Student: The target is the HTH-type transcriptional regulator SarZ from Latilactobacillus.

Target sequence: MGVRKNILAFYEAVQQLDNTRRALNDACEAYHISFEQFVLMKRIVVAGGIRPTQLSDDLHISRAAVSRKLTQLYQNNYLSKERSGIYEDQRVVIIELTSIGEKIVKEIDQFYNSKLEMFIDPVGGVLTTAKIFETLS

Starting nanobody: QVQLVESGGGLVQPGGSLRLSCAASGFDFEIYRMIWVRQAPGKGPEWIAYINVYDAVNRDDSTKGRFTISRDNAKNTLYLQMTSLKPEDTALYYCARMELTPYSYDYRGPGTQVTVSS

Backbone model:
Amino acid sequence: MGVRKNILAFYEAVQQLDNTRRALNDACEAYHISFEQFVLMKRIVVAGGIRPTQLSDDLHISRAAVSRKLTQLYQNNYLSKERSGIYEDQRVVIIELTSIGEKIVKEIDQFYNSKLEMFIDPVGGVLTTAKIFETLS
Amino acid sequence: QVQLVESGGGLVQPGGSLRLSCAASGFDFEIYRMIWVRQAPGKGPEWIAYINVYDAVNRDDSTKGRFTISRDNAKNTLYLQMTSLKPEDTALYYCARMELTPYSYDYRGPGTQVTVSS
């Protein structure tokens, strides 16, 4: 009985997480981005900008692969390449979100904030699921 | 209508401090990147600092850390805390709503005059 109860709770948490992920992905598609691209944009904006080398290191992929992952975002005018404010070294490049890109990330966050809170509200269901996956990996 | 109104400027002695405010209305303030810019007489505009929608700050080194940008989304207000003021800081200070890239903005306020003189 306890094993069946635990398994059903696990499956229900996974199903709720998947429903939330699908809803977020649908919102992202309205802005012509994937959920994975949204998460990448969120990483960039929270950092206030990121060097291509740091992003390459964080994702464990080449600089060329970073460029490919970002191509559509540049084409949509959601990212820009900015030089640092240090005029002596104009070779330093920072990837930043544009104001449009920042607005989109913030709007997606605000739209689904209550849905994420509801998913966590049953005693941290999302956090519990994430810890289970961390343990299994 | 988009409105930005700055306040807090005035006459101050060298070494003094001022806190500038920028009241925003007519748009959803918290989803926009905001910037402080100054313009001294006879000079071009000079950006000071900008703050993004998650409070990450980028500052120009020319102020050498003496100026701090912040925002309060609950009050729809942008701030610039200025310390150790020098005569060369004398300028019209204005806030602006940033558009696409740093230094690009679509709306600005009329500005508030800061004068640093003994």
């Amino acid at each position: 009985m306890g094993v069946r109860k635990n398994i059903l709770a696990f499956y229900e948490a996974v199903q709720q997480l998947d429903n939330t992920r699908r809803a977020l992905n649908d919102a992202c598609e309205a802005y012509h981005i994937s959920f994975e691209q949204f998460v990448l944009m969120k990483r960039i904006v929270v950092a206030g900008g990121i060097r291509p080398t740091q992003l390459s290191d964080d994702l464990h992929i080449s600089r060329a692969a970073v460029s490919r992952k970002l191509t559509q975002l540049y084409q949509n005018n959601y990212l820009s390449k900015e030089r640092s404010g240090i005029y002596e070294d104009q070779r330093v490049v920072i990837i930043e979100l544009t104001s449009i890109g920042e607005k989109i990330v913030k709007e997606i966050d605000q739209f689904y904030n209550s849905k994420l809170e509801m998913f966590i509200d049953p005693v941290g269901g999302v956090l519990t699921t994430a810890k289970i996956f961390e343990t299994l990996s | 209508q988009v409105q930005l109104v700055e306040s807090g400027g005035g006459l101050v002695q060298p070494g003094g401090s001022l806190r500038l405010s920028c009241a925003a209305s007519g748009f959803d303030f918290e989803i926009y990147r905001m910037i402080w810019v100054r313009q001294a007489p006879g000079k071009g505009p000079e950006w000071i600092a900008y703050i993004n929608v998650y409070d990450a700050v980028n500052r120009d080194d020319s102020t050498k850390g003496r100026f701090t940008i912040s925002r309060d989304n609950a009050k729809n207000t942008l701030y610039l805390q200025m310390t150790s003021l020098k005569p060369e800081d004398t300028a019209l200070y204005y806030c602006a709503r940033m558009e696409l890239t740093p230094y690009s903005y679509d709306y600005r306020g009329p500005g508030t005059q800061v004068t640093v003189s003994s």

Tutor: Every structure and outcome here reflects a computational prediction of the interface, not a laboratory measurement.

Student: Numbering each chain sequentially, what does Val53Asp in the binder's CDR2 do?

Tutor: It scores below the starting design. Val53 rests against the target's Glu102 and Lys106, and its backbone hydrogen bonds to Glu102. With aspartate, the binder cannot be placed reliably. A negative charge so near Glu102 may be unwelcome.

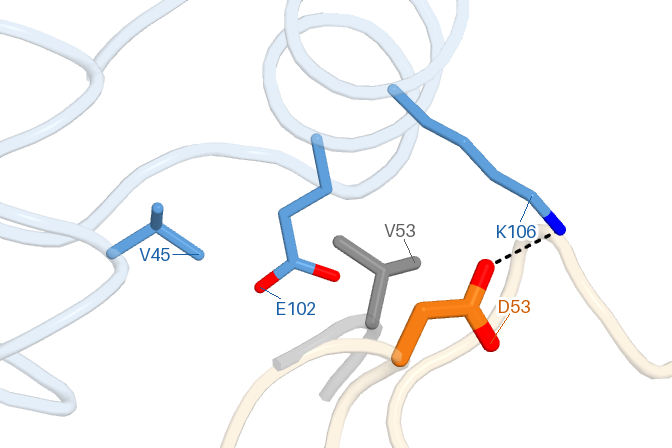
Val53Asp, with the old side chain in gray, the new one in orange, and target residues Val45, Glu102 and Lys106 in blue. These views use one predicted model apiece and draw its polar contacts as dashes; the text counts only contacts that most of the models share.

Student: What about Tyr50Gln/Tyr54Asn, in the same loop?

Tutor: This variant underperforms the start in silico. Tyr50 hydrogen bonds to the target's Glu96. Tyr54 lies against Lys42, Val45, Val46, Val105 and Lys106 on two target helices and hydrogen bonds to Asp109. The smaller amides probably cannot reproduce those contacts, but the variant's pose is uncertain and neither replacement can be blamed alone.

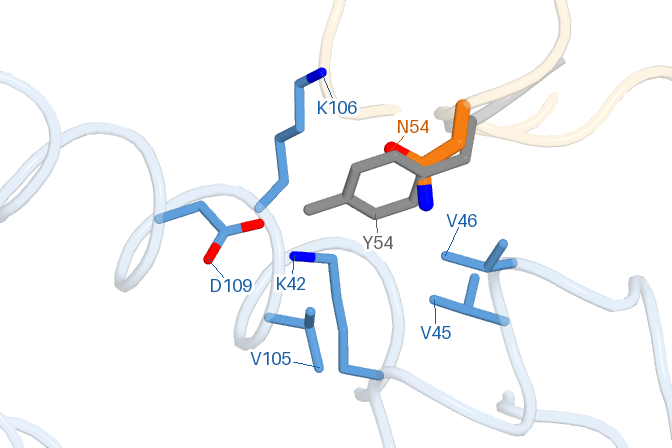
Tyr54Asn laid onto the earlier pose, among target residues Lys42, Val45, Val46, Val105, Lys106 and Asp109.

Student: How does Asn52Gln fare?

Tutor: It scores below the start. In CDR2, Asn52 hydrogen bonds to the backbone of the target's Val45 and touches Glu102. Glutamine carries the same amide one carbon farther out, which may spoil that geometry, though there is no dependable pose to confirm it.

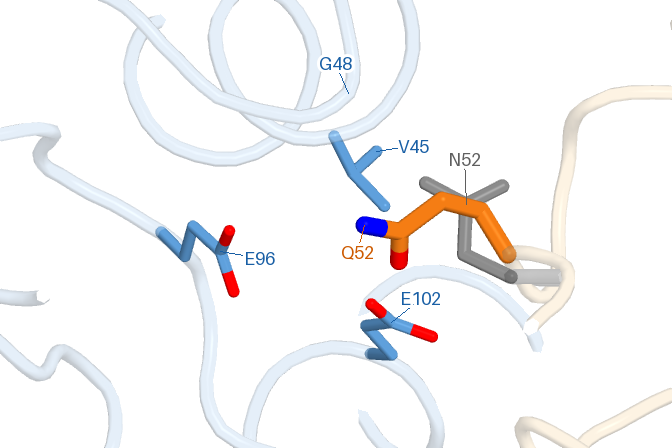
Asn52Gln laid onto the earlier pose, near target residues Val45, Gly48, Glu96 and Glu102.

Student: And Arg33Lys/Tyr54Arg?

Tutor: The start outperforms it in silico. Arg33, in CDR1, forms a salt bridge with the target's Glu102 and a hydrogen bond to the Leu97 backbone. The variant has no trustworthy placement. Lysine offers fewer hydrogen bonding options, while arginine at 54 would bring positive charge toward the target's Lys42 and Lys106. Either could contribute.

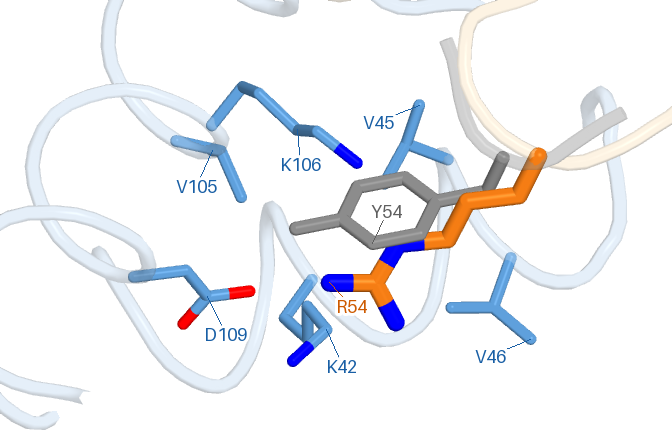
Tyr54Arg laid onto the earlier pose, with target residues including Lys42, Lys106 and Asp109.

Student: What happens with Ile31Phe in CDR1?

Tutor: It scores above the start and becomes the best design so far. Ile31 contacts Lys103, Lys106 and Glu107 along a target helix. Phenylalanine keeps these and reaches Gln110. Such polar residues have nonpolar stems, and a broad ring plausibly covers them better. The gain comes despite the binder's Arg33 losing its hydrogen bond to the target's Leu97.

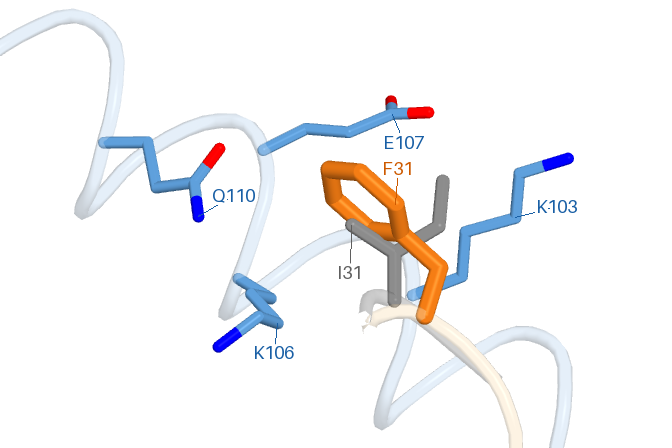
Ile31Phe beside target residues Lys103, Lys106, Glu107 and Gln110.

Student: With Phe31 carried forward, what does Val53Ala/Tyr54Asp do?

Tutor: It scores far below the best design so far. Alanine trims the side chain lying against the target's Glu102 and Lys106, and aspartate puts an acid where tyrosine hydrogen bonds to Asp109. No convincing complex emerges. Lost packing and repulsion are both plausible, but this pair cannot separate them.

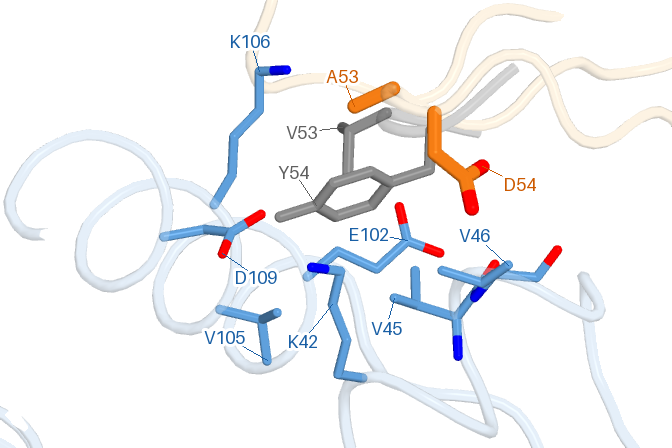
Val53Ala/Tyr54Asp laid onto the earlier pose, with target residues including Val45, Glu102, Lys106 and Asp109.

Student: How about Tyr54Val?

Tutor: It underperforms by a wide margin in silico. In the Phe31 design, Tyr54 sits against the target's Lys42, Val45, Val105, Lys106 and Asp109. Valine is hydrophobic but probably too short to fill that space, and it has no hydroxyl for Asp109. The binder's position becomes uncertain.

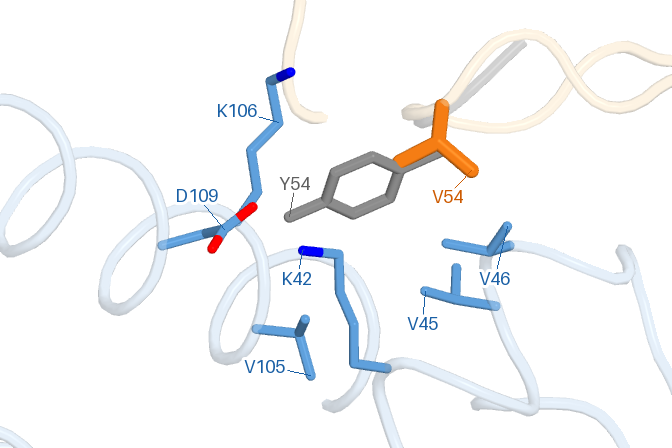
Tyr54Val laid onto the earlier pose, with target residues including Val45, Val105 and Asp109.

Student: What does Glu30Trp do in CDR1?

Tutor: The variant scores far below the Phe31 design. Glu30 leans on the target's Lys106 and hydrogen bonds to Gln110, whereas tryptophan yields no reliable pose. Its bulky ring may not fit here, even though an aromatic suits the neighboring position.

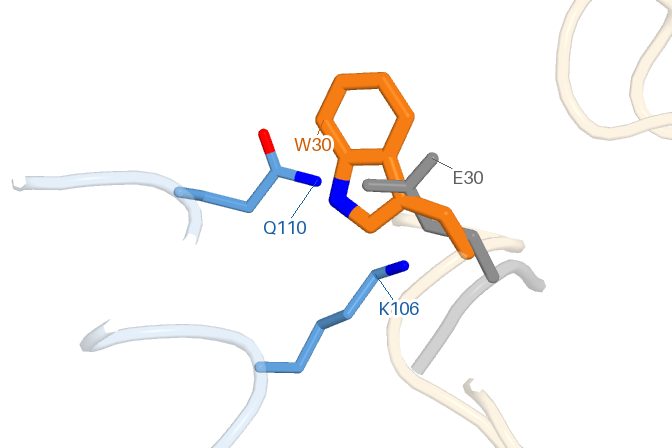
Glu30Trp beside target residues Lys106 and Gln110.

Student: And Phe31Val?

Tutor: Valine underperforms phenylalanine in silico. It still touches the target's Lys103 and Lys106 but no longer reaches Glu107 or Gln110. Elsewhere, the binder's Tyr32 gains contact with Lys103, its Arg33 trades a salt bridge with Glu96 for the Leu97 hydrogen bond, and its Met98 loses a backbone hydrogen bond to Ser99. Together with the isoleucine result, this suggests that reach along the helix matters.

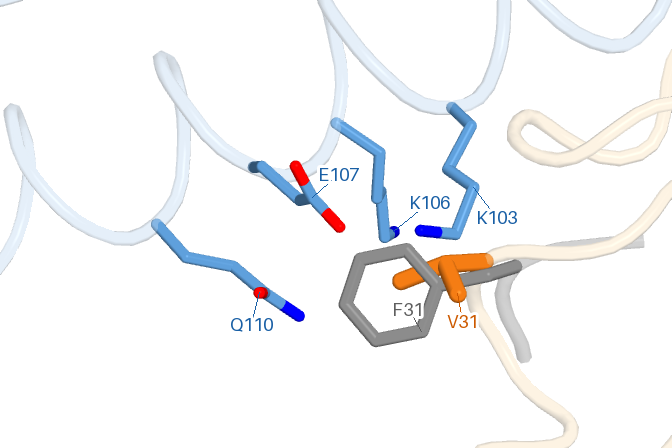
Phe31Val beside target residues Lys103, Lys106, Glu107 and Gln110.

Student: What about Phe31Ile/Tyr54Phe?

Tutor: That pair scores far below the best design so far, with no dependable pose. Isoleucine restores the less favored starting residue, and phenylalanine at 54 removes the hydroxyl that bonds to the target's Asp109. Losing that bond may add to the cost, but Tyr54Phe is not isolated here.

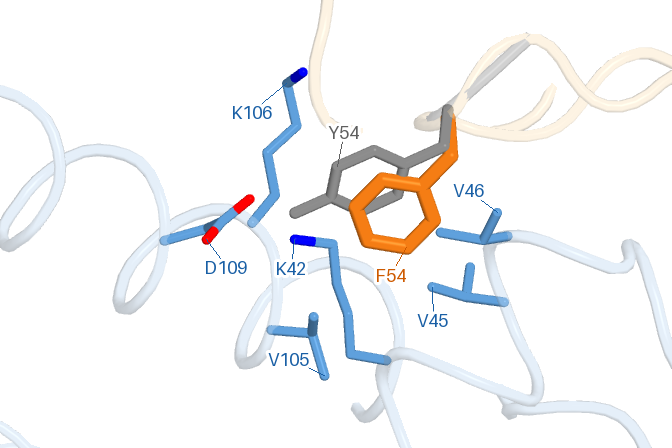
Tyr54Phe laid onto the earlier pose, with target residues including Lys42, Val45, Val105 and Asp109.

Student: How does Tyr54Asp do on its own?

Tutor: It underperforms heavily in silico, so this replacement can cause a large drop without Val53Ala. Again the binder cannot be confidently placed. Aspartate presumably gives up the ring's packing between the helices while bringing a like charge toward the target's Asp109.

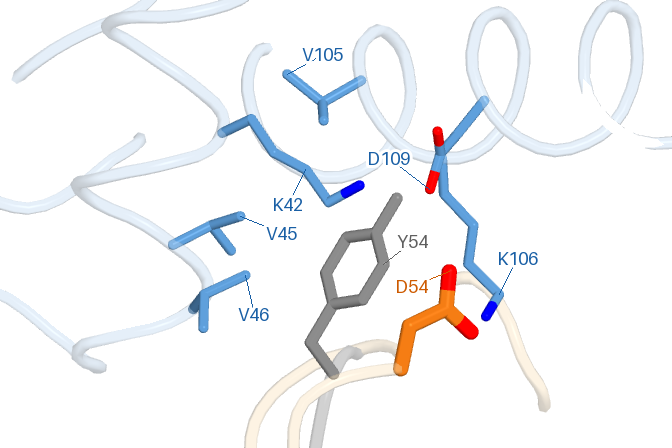
Tyr54Asp laid onto the earlier pose, with target residues including Val45, Val105, Lys106 and Asp109.

Student: And Tyr54Trp?

Tutor: Tryptophan scores far below tyrosine. It still lies against the target's Lys42, Val45, Lys106 and Asp109 and adds Val46, but it loses the Val105 contact and the hydrogen bond to Asp109. Aromatic bulk alone seems insufficient. The site appears to prefer tyrosine's particular shape and hydroxyl.

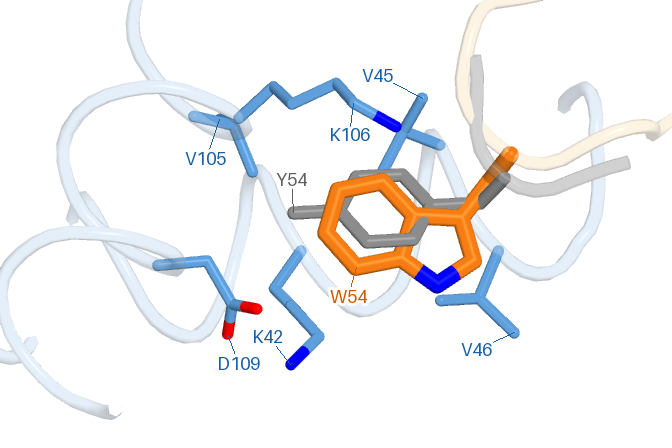
Tyr54Trp among target residues Lys42, Val45, Val46, Val105, Lys106 and Asp109.

Student: What does Leu100Gly in CDR3 do?

Tutor: It outperforms the Phe31 design in silico and is carried forward. Leucine rests against the target's Ser80 and Thr98. Glycine instead hydrogen bonds through its backbone to Ser99, including a backbone-to-backbone link, while the binder's Met98 and Glu99 give up their own bonds to that serine.

The binder's Glu99 also gains a salt bridge with the target's Lys103, its Tyr32 touches that lysine, and its Arg33 regains the Leu97 hydrogen bond. Glycine's small size and flexibility may let the loop settle against the start of the helix.

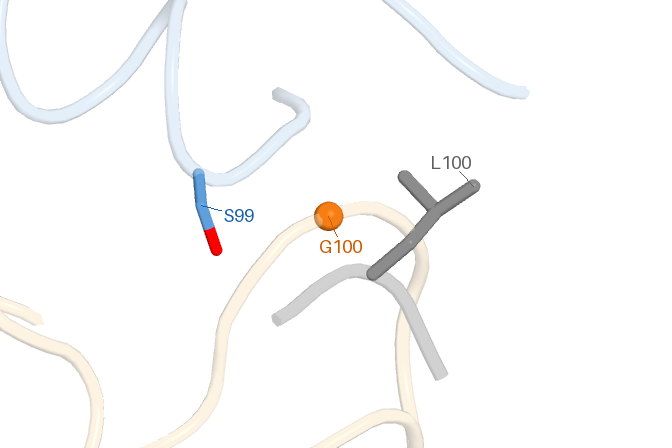
Leu100Gly near the target's Ser99, with the old binder laid onto the new pose.

Student: With Phe31 and Gly100 in place, what about Glu30Ser?

Tutor: It scores about level with the best design so far, so Glu30 stays. Glutamate's contacts with the target's Lys106 and Gln110 give way to a hydrogen bond from serine's backbone to Lys106, while the binder's Val53 loses its backbone bond to that lysine. The acid seems dispensable, which points toward bulk as tryptophan's problem.

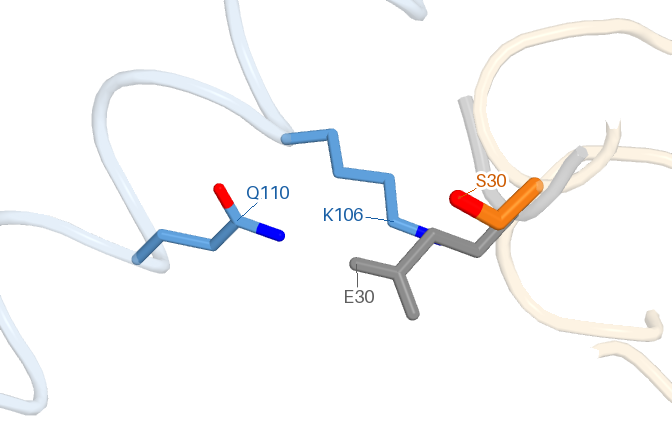
Glu30Ser beside target residues Lys106 and Gln110.

Student: How does Arg33Glu fare?

Tutor: It scores far below the best design so far. Here Arg33 forms salt bridges with the target's Glu96 and Glu102 and hydrogen bonds to Ser99 and the Leu97 backbone. Glutamate loses all these bonds and sits against Glu102, where the like charges probably repel. The binder's Asn52 also loses contact with Glu102, and its Val53 loses the backbone bond to Lys106.

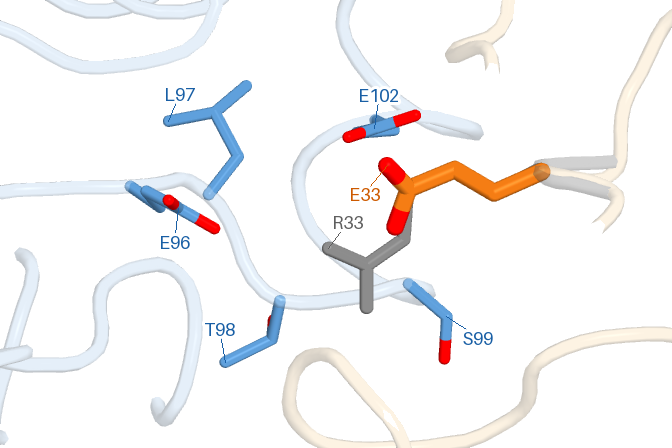
Arg33Glu among target residues Glu96, Leu97, Thr98, Ser99 and Glu102.

Student: What happens with Met98Ser/Pro102Arg in CDR3?

Tutor: The pair outperforms the best design so far in silico, and both replacements are kept. Binder position 98 only grazes the target's Ser99, before and after. Arg102 preserves proline's contact with the target's Glu82 and adds a salt bridge to Glu96. Elsewhere, the binder's Tyr32 stops packing against Lys103, and hydrogen bonds disappear from its Arg33 to Ser99 and from its Asn58 to the Gly48 backbone. A positive charge beside two acidic strand residues is a plausible benefit, but neither replacement is assessed alone.

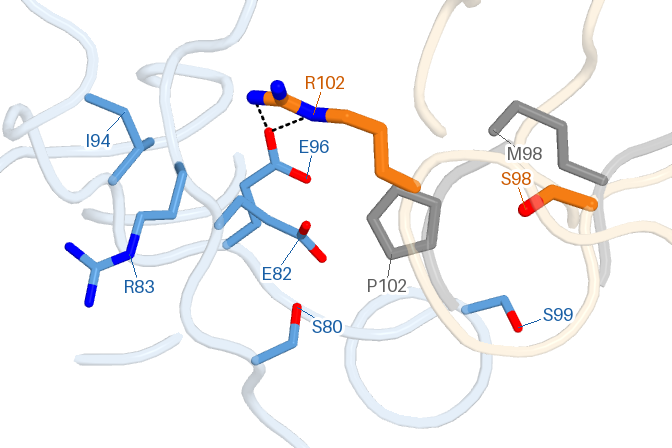
Met98Ser/Pro102Arg with target residues including Ser80, Glu82, Glu96 and Ser99.

Student: Which design is best overall?

Tutor: The one carrying Ile31Phe/Met98Ser/Leu100Gly/Pro102Arg. It scores far above the start, and its interface is predicted with moderate confidence.

Its sequence: QVQLVESGGGLVQPGGSLRLSCAASGFDFEFYRMIWVRQAPGKGPEWIAYINVYDAVNRDDSTKGRFTISRDNAKNTLYLQMTSLKPEDTALYYCARSEGTRYSYDYRGPGTQVTVSS

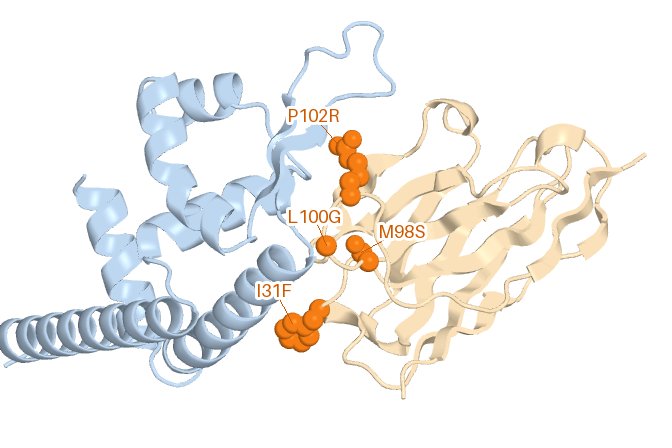
The whole final complex, with the target in pale blue, the binder in pale orange, and side chains that differ from the start as orange spheres.

Student: So what does this target want from a binder?

Tutor: The predictions favor two aromatics against the target's helices: Tyr54, lying among Lys42, Val45 and Val105 with a hydrogen bond to Asp109, and Phe31, spanning Lys103 to Gln110. They also favor positive charge toward the target's acidic patch, with Arg33 meeting Glu102 and Arg102, introduced alongside Ser98, meeting Glu96. Glycine at binder position 100 suits backbone bonding to the target's Ser99.

In CDR2, the predictions support keeping the short amide of Asn52 and the nonpolar Val53. Tyr50 bonds to the target's Glu96, though its separate importance is unknown. Binder position 30 accepts glutamate or serine. The predictions disfavor acids at 33 and 53, tryptophan at 30, smaller aliphatic side chains at 31, a longer amide at 52, and every variant tried that replaces Tyr54.